# Minibinder design against an Oscillospiraceae nucleotidyltransferase

The target was a nucleotidyltransferase from Oscillospiraceae.

Target sequence: MSVYTTNEIADKVRPIAEAYGIDKVYLFGSYARGEATENSDIDFYVEFSKPLGLRYCSFFSDIEESVGKSVDIITKDGLYNPVTLSMNEPLIKRILEERKCIYE

Starting binder sequence: PKNLTPKERVEAANRIFELLEIMAANPGSEENLAYALEALELVRDLGVTQKEGDLVLKLFKKNVQPKDVPIVERVFKEAMQ

Computed backbone of the complex, before any changes:
Amino acid sequence: MSVYTTNEIADKVRPIAEAYGIDKVYLFGSYARGEATENSDIDFYVEFSKPLGLRYCSFFSDIEESVGKSVDIITKDGLYNPVTLSMNEPLIKRILEERKCIYE
Amino acid sequence: PKNLTPKERVEAANRIFELLEIMAANPGSEENLAYALEALELVRDLGVTQKEGDLVLKLFKKNVQPKDVPIVERVFKEAMQ
Repeated sequence: MSVYTTNEIADKVRPIAEAYGIDKVYLFGSYARGEATENSDIDFYVEFSKPLGLRYCSFFSDIEESVGKSVDIITKDGLYNPVTLSMNEPLIKRILEERKCIYE
Repeated sequence: PKNLTPKERVEAANRIFELLEIMAANPGSEENLAYALEALELVRDLGVTQKEGDLVLKLFKKNVQPKDVPIVERVFKEAMQ
């Protein structure tokens, strides 16, 4: 397995994000920091205006199949959910510091 | 599966989605088992397709602790009956 460039990831994600009505996709984590290895997951942070419902699961599966690697997909509403907000503050800080926009 | 109104079906699907989003933001949290079990009750109530169930199960298993995966699988099997 190779380590993708940011542009390669963006090209794979674009048609899927368009199909699901996603507003923005960012990379964070090792891919955003330039520290990814061939075994690294690809970490995505996504924003959308309407809930995906169960389509969230097919969105996840389609992204994972497209990149051929394990992925993490963090949504804005999950990250900022009031129930878990205090637990999420370290992750929020990392995403704000690291994120690179690959789709909007 | 229950006889849900259209509004209740939308609410259940949105709650499952919210629980999946919370779990994804905190992978491996001890609390994720409880979130997965709540979501599985809603899966049973909705009467989702096998394809939908398999995808939801995949995400539950990804985000609970490894020791809890057998519990999630057992309850999933019951929810899909």

All structures and binding effects described here were computed, not measured.

Trial 1. With Glu18→Leu in the binder, the complex was predicted to be far less stable than with the starting design. Glu18, on the binder's first helix, had formed a hydrogen bond with target Asn81, and the variant could not be placed reliably on the target. A leucine side chain cannot make that bond, which may explain the loss. The mutation was dropped.

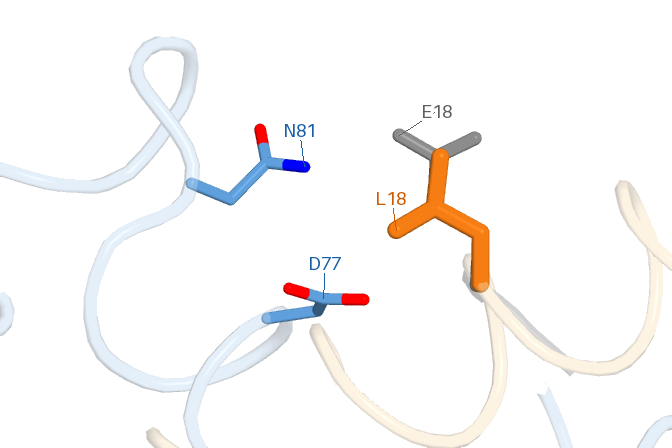
Glu18→Leu near target Asp77 and Asn81, with the old side chain in gray, the new one in orange and target residues in blue. Dashes in these pictures mark polar contacts in a single prediction; the text follows the consensus of the predictions, so the two can differ.

Trial 2. Glu52→Asp + Leu55→Phe produced much weaker predicted binding than the starting design and was not kept. On the binder's third helix, Glu52 had grazed target Leu54, while Leu55 had rested against target Cys57 and Ser58. No dependable bound structure emerged. The phenyl ring may have been too bulky for that spot, but its effect could not be separated from that of the shorter acid.

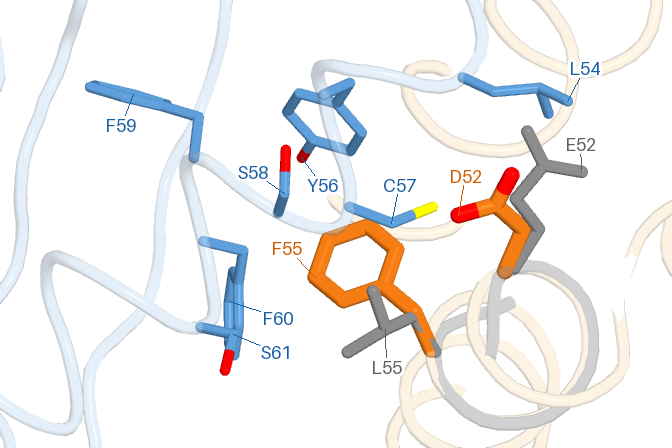
Glu52→Asp + Leu55→Phe, overlaid on the earlier design's pose, with target Leu54, Cys57 and Ser58.

Trial 3. Ala24→Phe + Ala25→Gln, compared with the best design so far, was predicted to reduce affinity sharply. Both first-helix alanines had lightly touched the target, Ala24 at target Tyr56, Ile73 and Ile74, and Ala25 at target Ile74, Gly78, Leu79, Asn88 and Leu91. The variant had no clear binding mode and was discarded. There was probably too little room for one or both larger side chains.

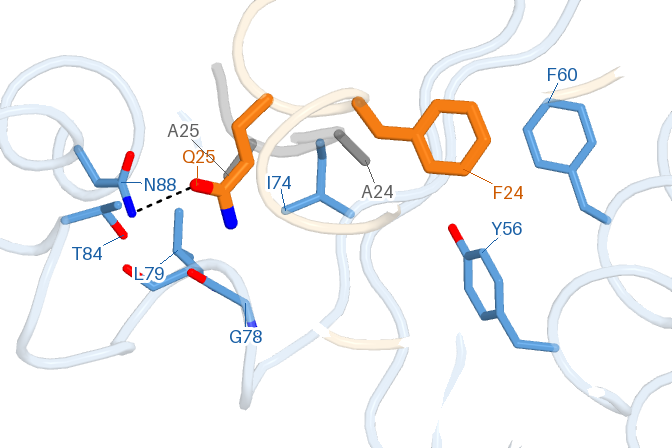
Ala24→Phe + Ala25→Gln with target Tyr56, Ile74, Leu79 and Asn88.

Trial 4. The prediction for Ala25→Ser was that it weakened binding. The serine formed a hydrogen bond to the backbone of target Leu79, where the binder's alanine had made only light contact. That bond may not have repaid the cost of taking a hydroxyl out of water and into a partly hydrophobic site. The binder kept Ala25.

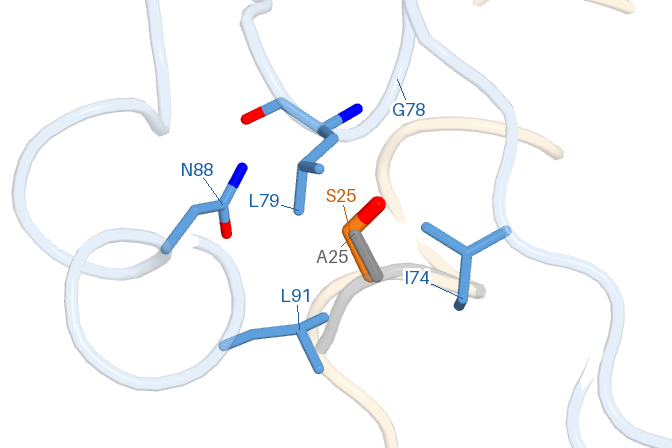
Ala25→Ser with target Ile74, Gly78, Leu79, Asn88 and Leu91.

Trial 5. Once the binder acquired Ala13→Phe + Leu59→Phe, the modelled complex was about as stable as before. On the first helix, Phe13 packed against target Leu54, which alanine had only brushed. On the third, Phe59 retained target Tyr56 and Cys57 but lost Phe60. Binder Leu20 also gained contact with target Cys57, binder Lys62 hydrogen-bonded to target Ser70, and binder Ile22 lost target Thr84. Gains and losses may have cancelled, and neither mutation was kept.

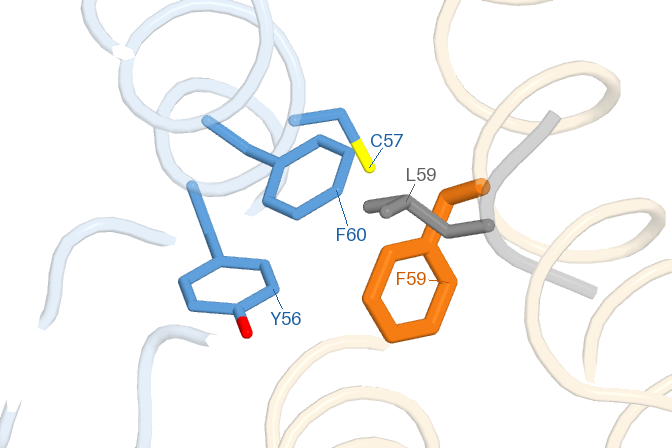
Leu59→Phe with target Tyr56, Cys57 and Phe60.

Trial 6. Glu21→His + Lys62→Met gave far weaker computed binding and was set aside. Binder Glu21 had packed against and hydrogen-bonded to target Thr75. Binder Lys62, on the third helix, had lain against target Phe60, bonding to the backbone of target Val71 and forming a salt bridge with target Asp72. The variant could not be positioned with confidence. Methionine lacks lysine's charged tip, a plausible cause, although the histidine may also have contributed.

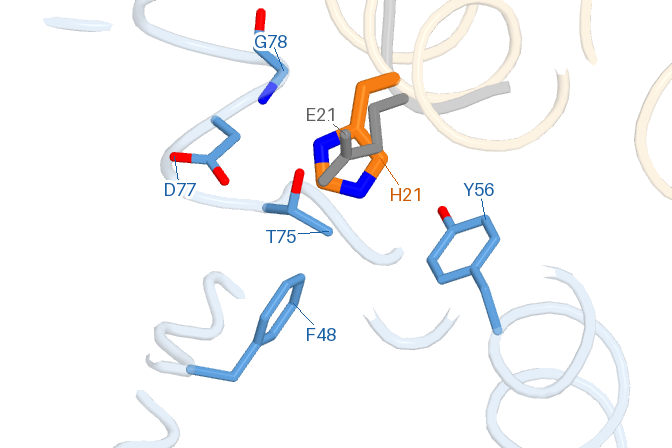
Glu21→His, overlaid on the earlier design's pose, with target Thr75, Asp77 and Gly78.

Trial 7. Glu21→Gln, relative to the best design so far, was predicted to enhance affinity. On the binder's first helix, glutamate had sat close to another negative charge, target Asp77. Glutamine preserved the packing and hydrogen bond with target Thr75 without that charge, so relief of repulsion was the likely benefit. Binder Ile22 lost its contact with target Thr84. The mutation was carried forward.

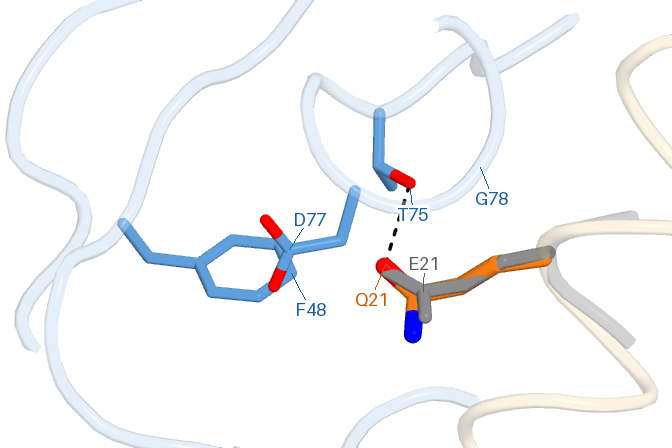
Glu21→Gln with target Phe48, Thr75, Asp77 and Gly78.

Trial 8. Ile16→Val + Phe17→Met was expected to weaken binding relative to the Gln21 design. On the first helix, Ile16 had reached target Leu54, whereas the shorter valine made no lasting contact. Phe17 had covered target Phe48, Pro51, Leu52, Gly53 and Tyr56, of which methionine retained only Gly53 and Tyr56. The hydrogen bond from binder Asn26 to target Asn88 also disappeared. Reduced packing probably accounted for the decline, and the pair was dropped.

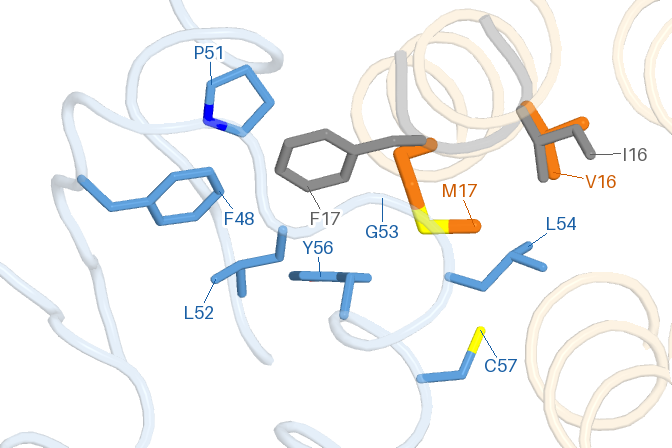
Ile16→Val + Phe17→Met with target Phe48, Pro51, Gly53, Leu54 and Tyr56.

Trial 9. With Leu20→Val + Leu55→Phe in place, the complex was predicted to be much less stable. Binder Leu20 had packed against target Tyr56, and binder Leu55 against target Cys57 and Ser58. The variant yielded no trustworthy bound arrangement and was discarded. Sharing Phe55 with trial 2 made the ring a suspect, but shortening the side chain at position 20 could also have been harmful.

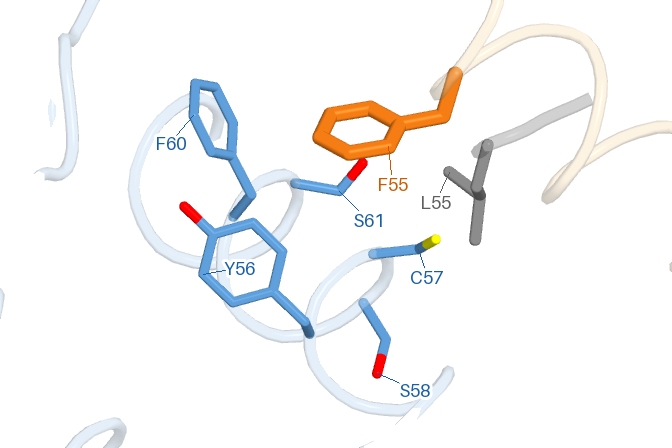
Leu55→Phe with target Tyr56, Cys57, Ser58, Phe60 and Ser61.

Trial 10. Leu59→Arg resulted in far weaker predicted binding and was not retained. The binder's leucine had sat against target Tyr56, Cys57 and Phe60. Arginine gained a salt bridge with target Glu64 but lost Tyr56, and binder Lys62 no longer packed against target Phe60. Placing a charge on this hydrophobic patch apparently cost much more than the salt bridge returned.

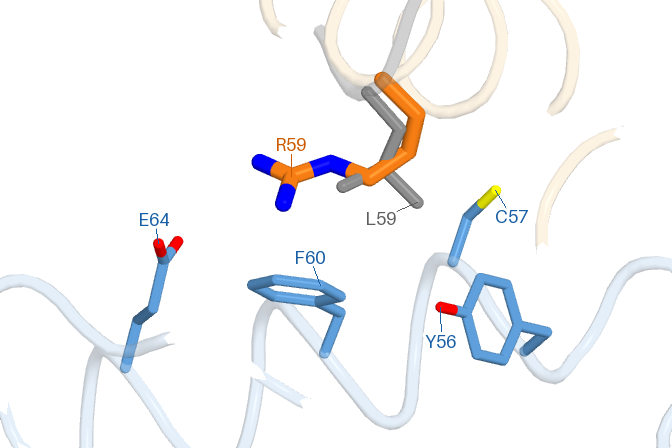
Leu59→Arg with target Tyr56, Cys57, Phe60 and Glu64.

Trial 11. Ala24→Gly + Lys58→Tyr, compared with the best design so far, was predicted to raise affinity. On the third helix, Lys58 had formed a salt bridge with target Glu64. Tyrosine hydrogen-bonded to that residue instead and packed against both it and target Phe60. Binder Gly24 still brushed target Ile73 and Ile74, but no longer Tyr56. The added aromatic packing was a plausible explanation, although neither mutation was tested alone. Both were carried forward alongside Gln21.

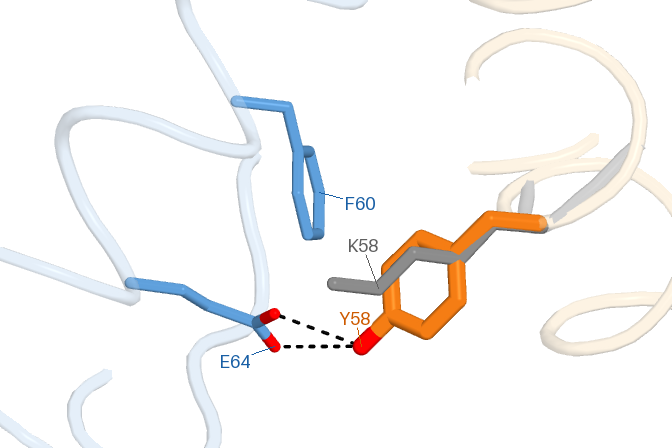
Lys58→Tyr with target Phe60 and Glu64.

Trial 12. For Phe17→Glu + Glu31→Gln, the prediction was that binding weakened greatly. Binder Phe17 had spread across target Phe48, Pro51, Leu52, Gly53 and Tyr56, whereas Glu31, on the binder's second helix, had no consistent target contact. The variant lacked a well-defined binding mode and was dropped. Exchanging a closely packed ring for an acid seemed the likelier cause.

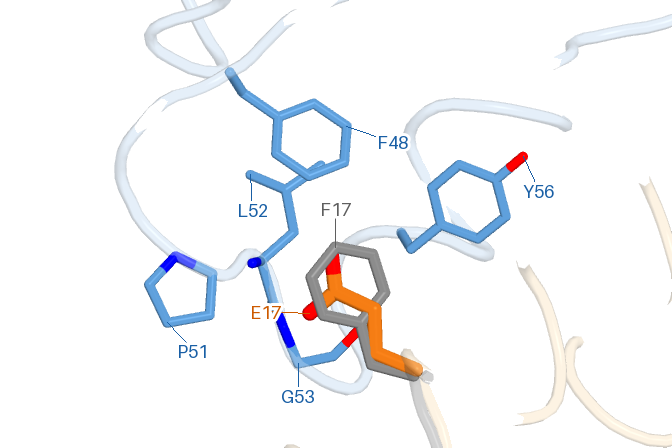
Phe17→Glu, overlaid on the earlier design's pose, with target Phe48, Pro51 and Tyr56.

Trial 13. When the binder carried Phe17→Glu as its only new mutation, the modelled complex was far less stable. Again no reliable placement on the target was found, and the mutation was not kept. This change was thus sufficient for a loss like that in trial 12, presumably because it removed the ring from target Tyr56 and the neighbouring loop.

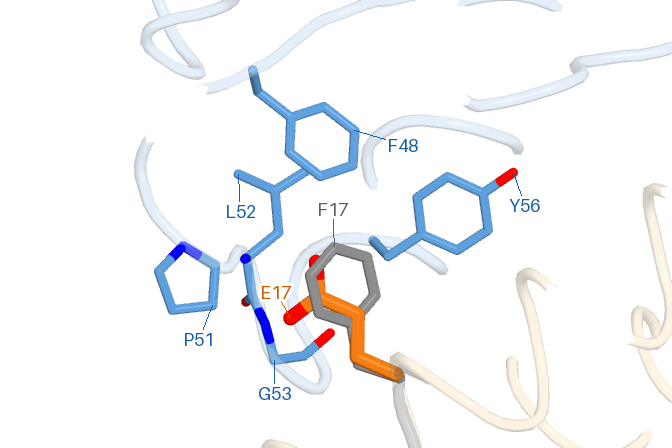
Phe17→Glu, overlaid on the earlier design's pose, with target Leu52, Gly53 and Tyr56.

Trial 14. Thr5→Ser + Phe17→Glu produced much weaker computed binding than the best design so far. Thr5 lay in a binder loop with no persistent target contact, and the bound structure of the variant remained uncertain. The conservative change to serine evidently did not make up for replacing binder Phe17. Both mutations were discarded.

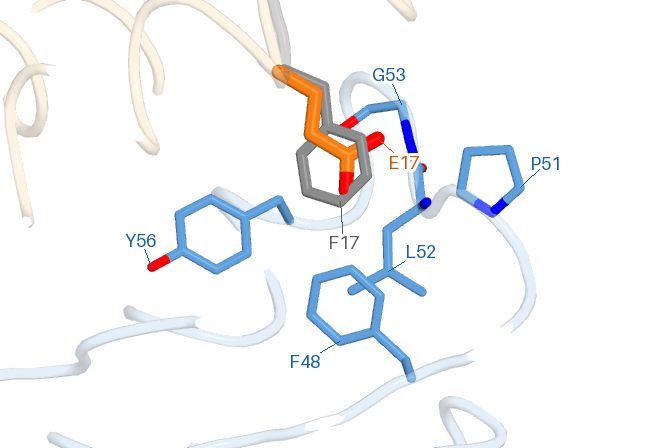
Phe17→Glu, overlaid on the earlier design's pose, with target Phe48, Pro51, Leu52 and Gly53.

Trial 15. Tyr35→Phe, set against the best design so far, was predicted to leave affinity about the same. On the binder's second helix, tyrosine had skimmed target Val83 and Thr84, and phenylalanine packed against Val83. Neither the hydroxyl nor the closer contact appeared to matter much, and the binder kept Tyr35.

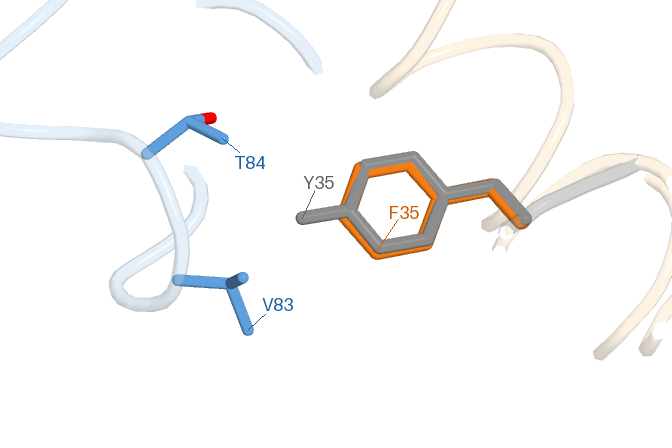
Tyr35→Phe with target Val83 and Thr84.

Trial 16. Phe17→Glu + Ile71→Glu was predicted to strengthen binding, and both mutations were carried forward. Binder Glu17 lost the ring's contact with target Phe48 but still lay against Pro51, Leu52, Gly53 and Tyr56, and it hydrogen-bonded to the backbone of target Leu52 and Gly53. A carboxylate is a natural partner for a loop's exposed backbone NH groups. Binder Gln21 meanwhile lost its hydrogen bond to target Thr75. The only difference from trial 13 was at position 71, on the binder's fourth helix, where neither isoleucine nor glutamate made steady contact with the target. The contacts did not explain why that change reversed the outcome.

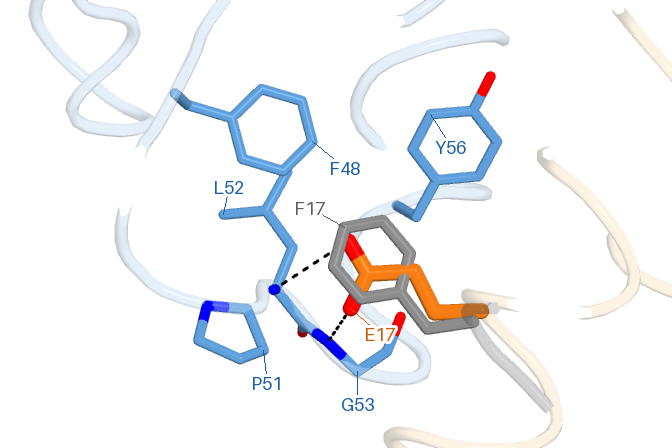
Phe17→Glu with target Phe48, Pro51, Leu52, Gly53 and Tyr56.

Trial 17. With Leu55→Tyr added to that design, the complex was predicted to be far less stable. The binder's leucine had fitted against target Cys57 and Ser58, and the tyrosine variant could not be placed dependably. Together with the Phe55 variants of trials 2 and 9, this single mutation suggested that an aromatic ring did not fit against this part of the target helix. The binder kept Leu55.

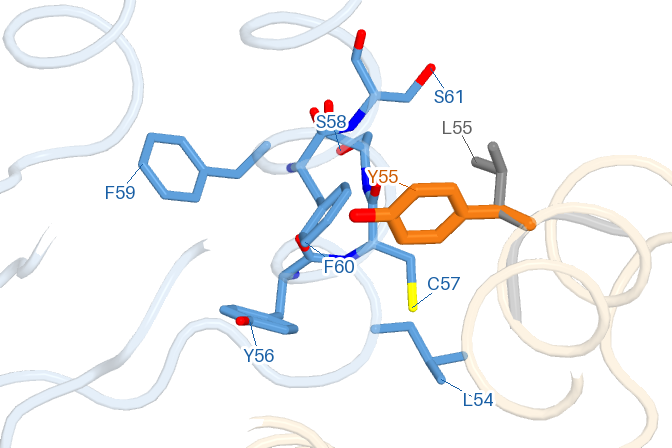
Leu55→Tyr, overlaid on the earlier design's pose, with target Leu54, Cys57, Ser58 and Ser61.

Trial 18. Glu31→Arg + Tyr58→Met gave essentially unaltered predicted binding. Binder Arg31 packed against target Met87, which glutamate had only grazed. Binder Met58 lost tyrosine's packing and hydrogen bond with target Glu64 and retained only a light touch on target Phe60. A gain at one site may have offset a loss at the other. Neither mutation was adopted.

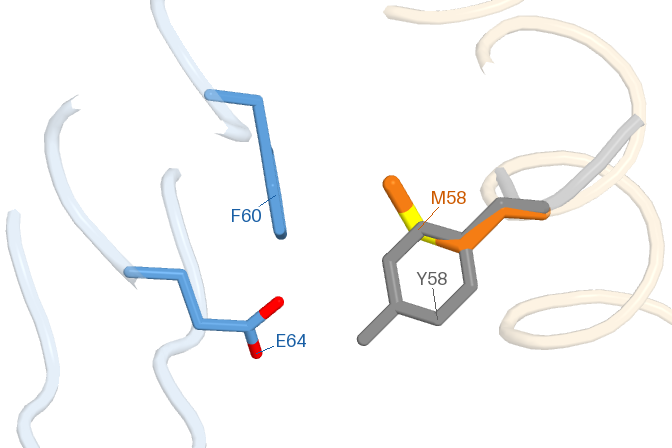
Tyr58→Met with target Phe60 and Glu64.

Trial 19. Leu20→Ile, compared with the best design so far, was predicted to roughly preserve affinity. Isoleucine packed against target Tyr56 as leucine had, although binder Val56 lost its contact with target Cys57. This first-helix site seemed to tolerate a differently branched hydrophobic side chain of the same size. The binder kept Leu20.

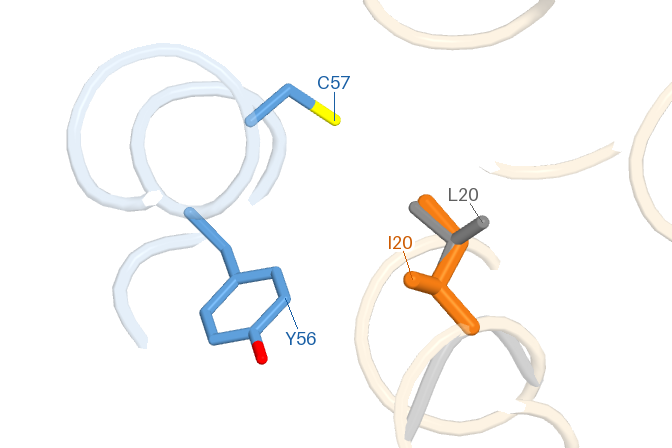
Leu20→Ile with target Tyr56 and Cys57.

The best design overall came from trial 16 and differed from the start by Phe17→Glu + Glu21→Gln + Ala24→Gly + Lys58→Tyr + Ile71→Glu. It was predicted to bind far better than the starting design, and its interface was modelled with confidence.

Final binder sequence: PKNLTPKERVEAANRIEELLQIMGANPGSEENLAYALEALELVRDLGVTQKEGDLVLYLFKKNVQPKDVPEVERVFKEAMQ

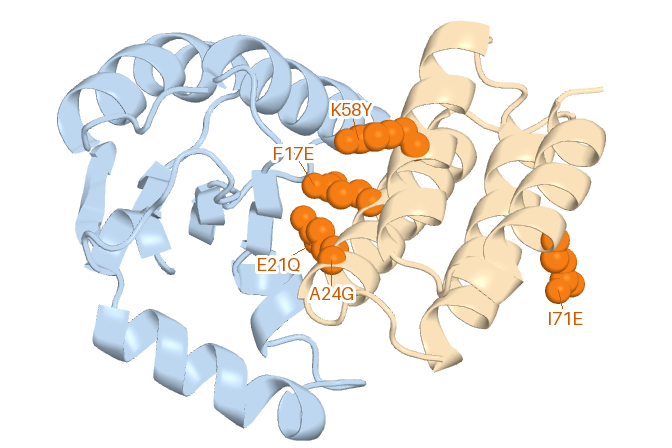
The whole final complex, with the target in pale blue, the binder in pale orange and the side chains that differ from the start as orange spheres.

The predictions favored a binder whose first and third helices laid aliphatic side chains over the target's Leu54, Tyr56, Cys57 and Phe60. Binder Ile16, Leu20, Leu55, Val56 and Leu59 supplied much of this packing. Binder position 20 accepted isoleucine, whereas every variant with an aromatic ring at 55 fared far worse. Position 59 tolerated phenylalanine in a paired mutation but not arginine. Small residues were favored at binder positions 24 and 25, and even serine at 25 lowered predicted affinity.

Around that patch, the predictions favored polar groups matched to their surroundings. Binder Glu18 bonded to target Asn81, binder Asn26 to target Asn88, and binder Lys62 to target Asp72 and the Val71 backbone. Neutral glutamine was preferred to glutamate at binder position 21, beside target Asp77. Binder Tyr58 suited target Phe60 and Glu64, although its benefit was seen only together with binder Gly24. A new polar bond was not enough in itself, as binder Ser25 and Arg59 showed.

At binder position 17, facing the target loop from Pro51 to Gly53, the predictions supported either a broadly packing phenylalanine or a glutamate bonded to the backbone. Glutamate was favored there only in combination with binder Glu71, and without that partner it was a mutation to avoid.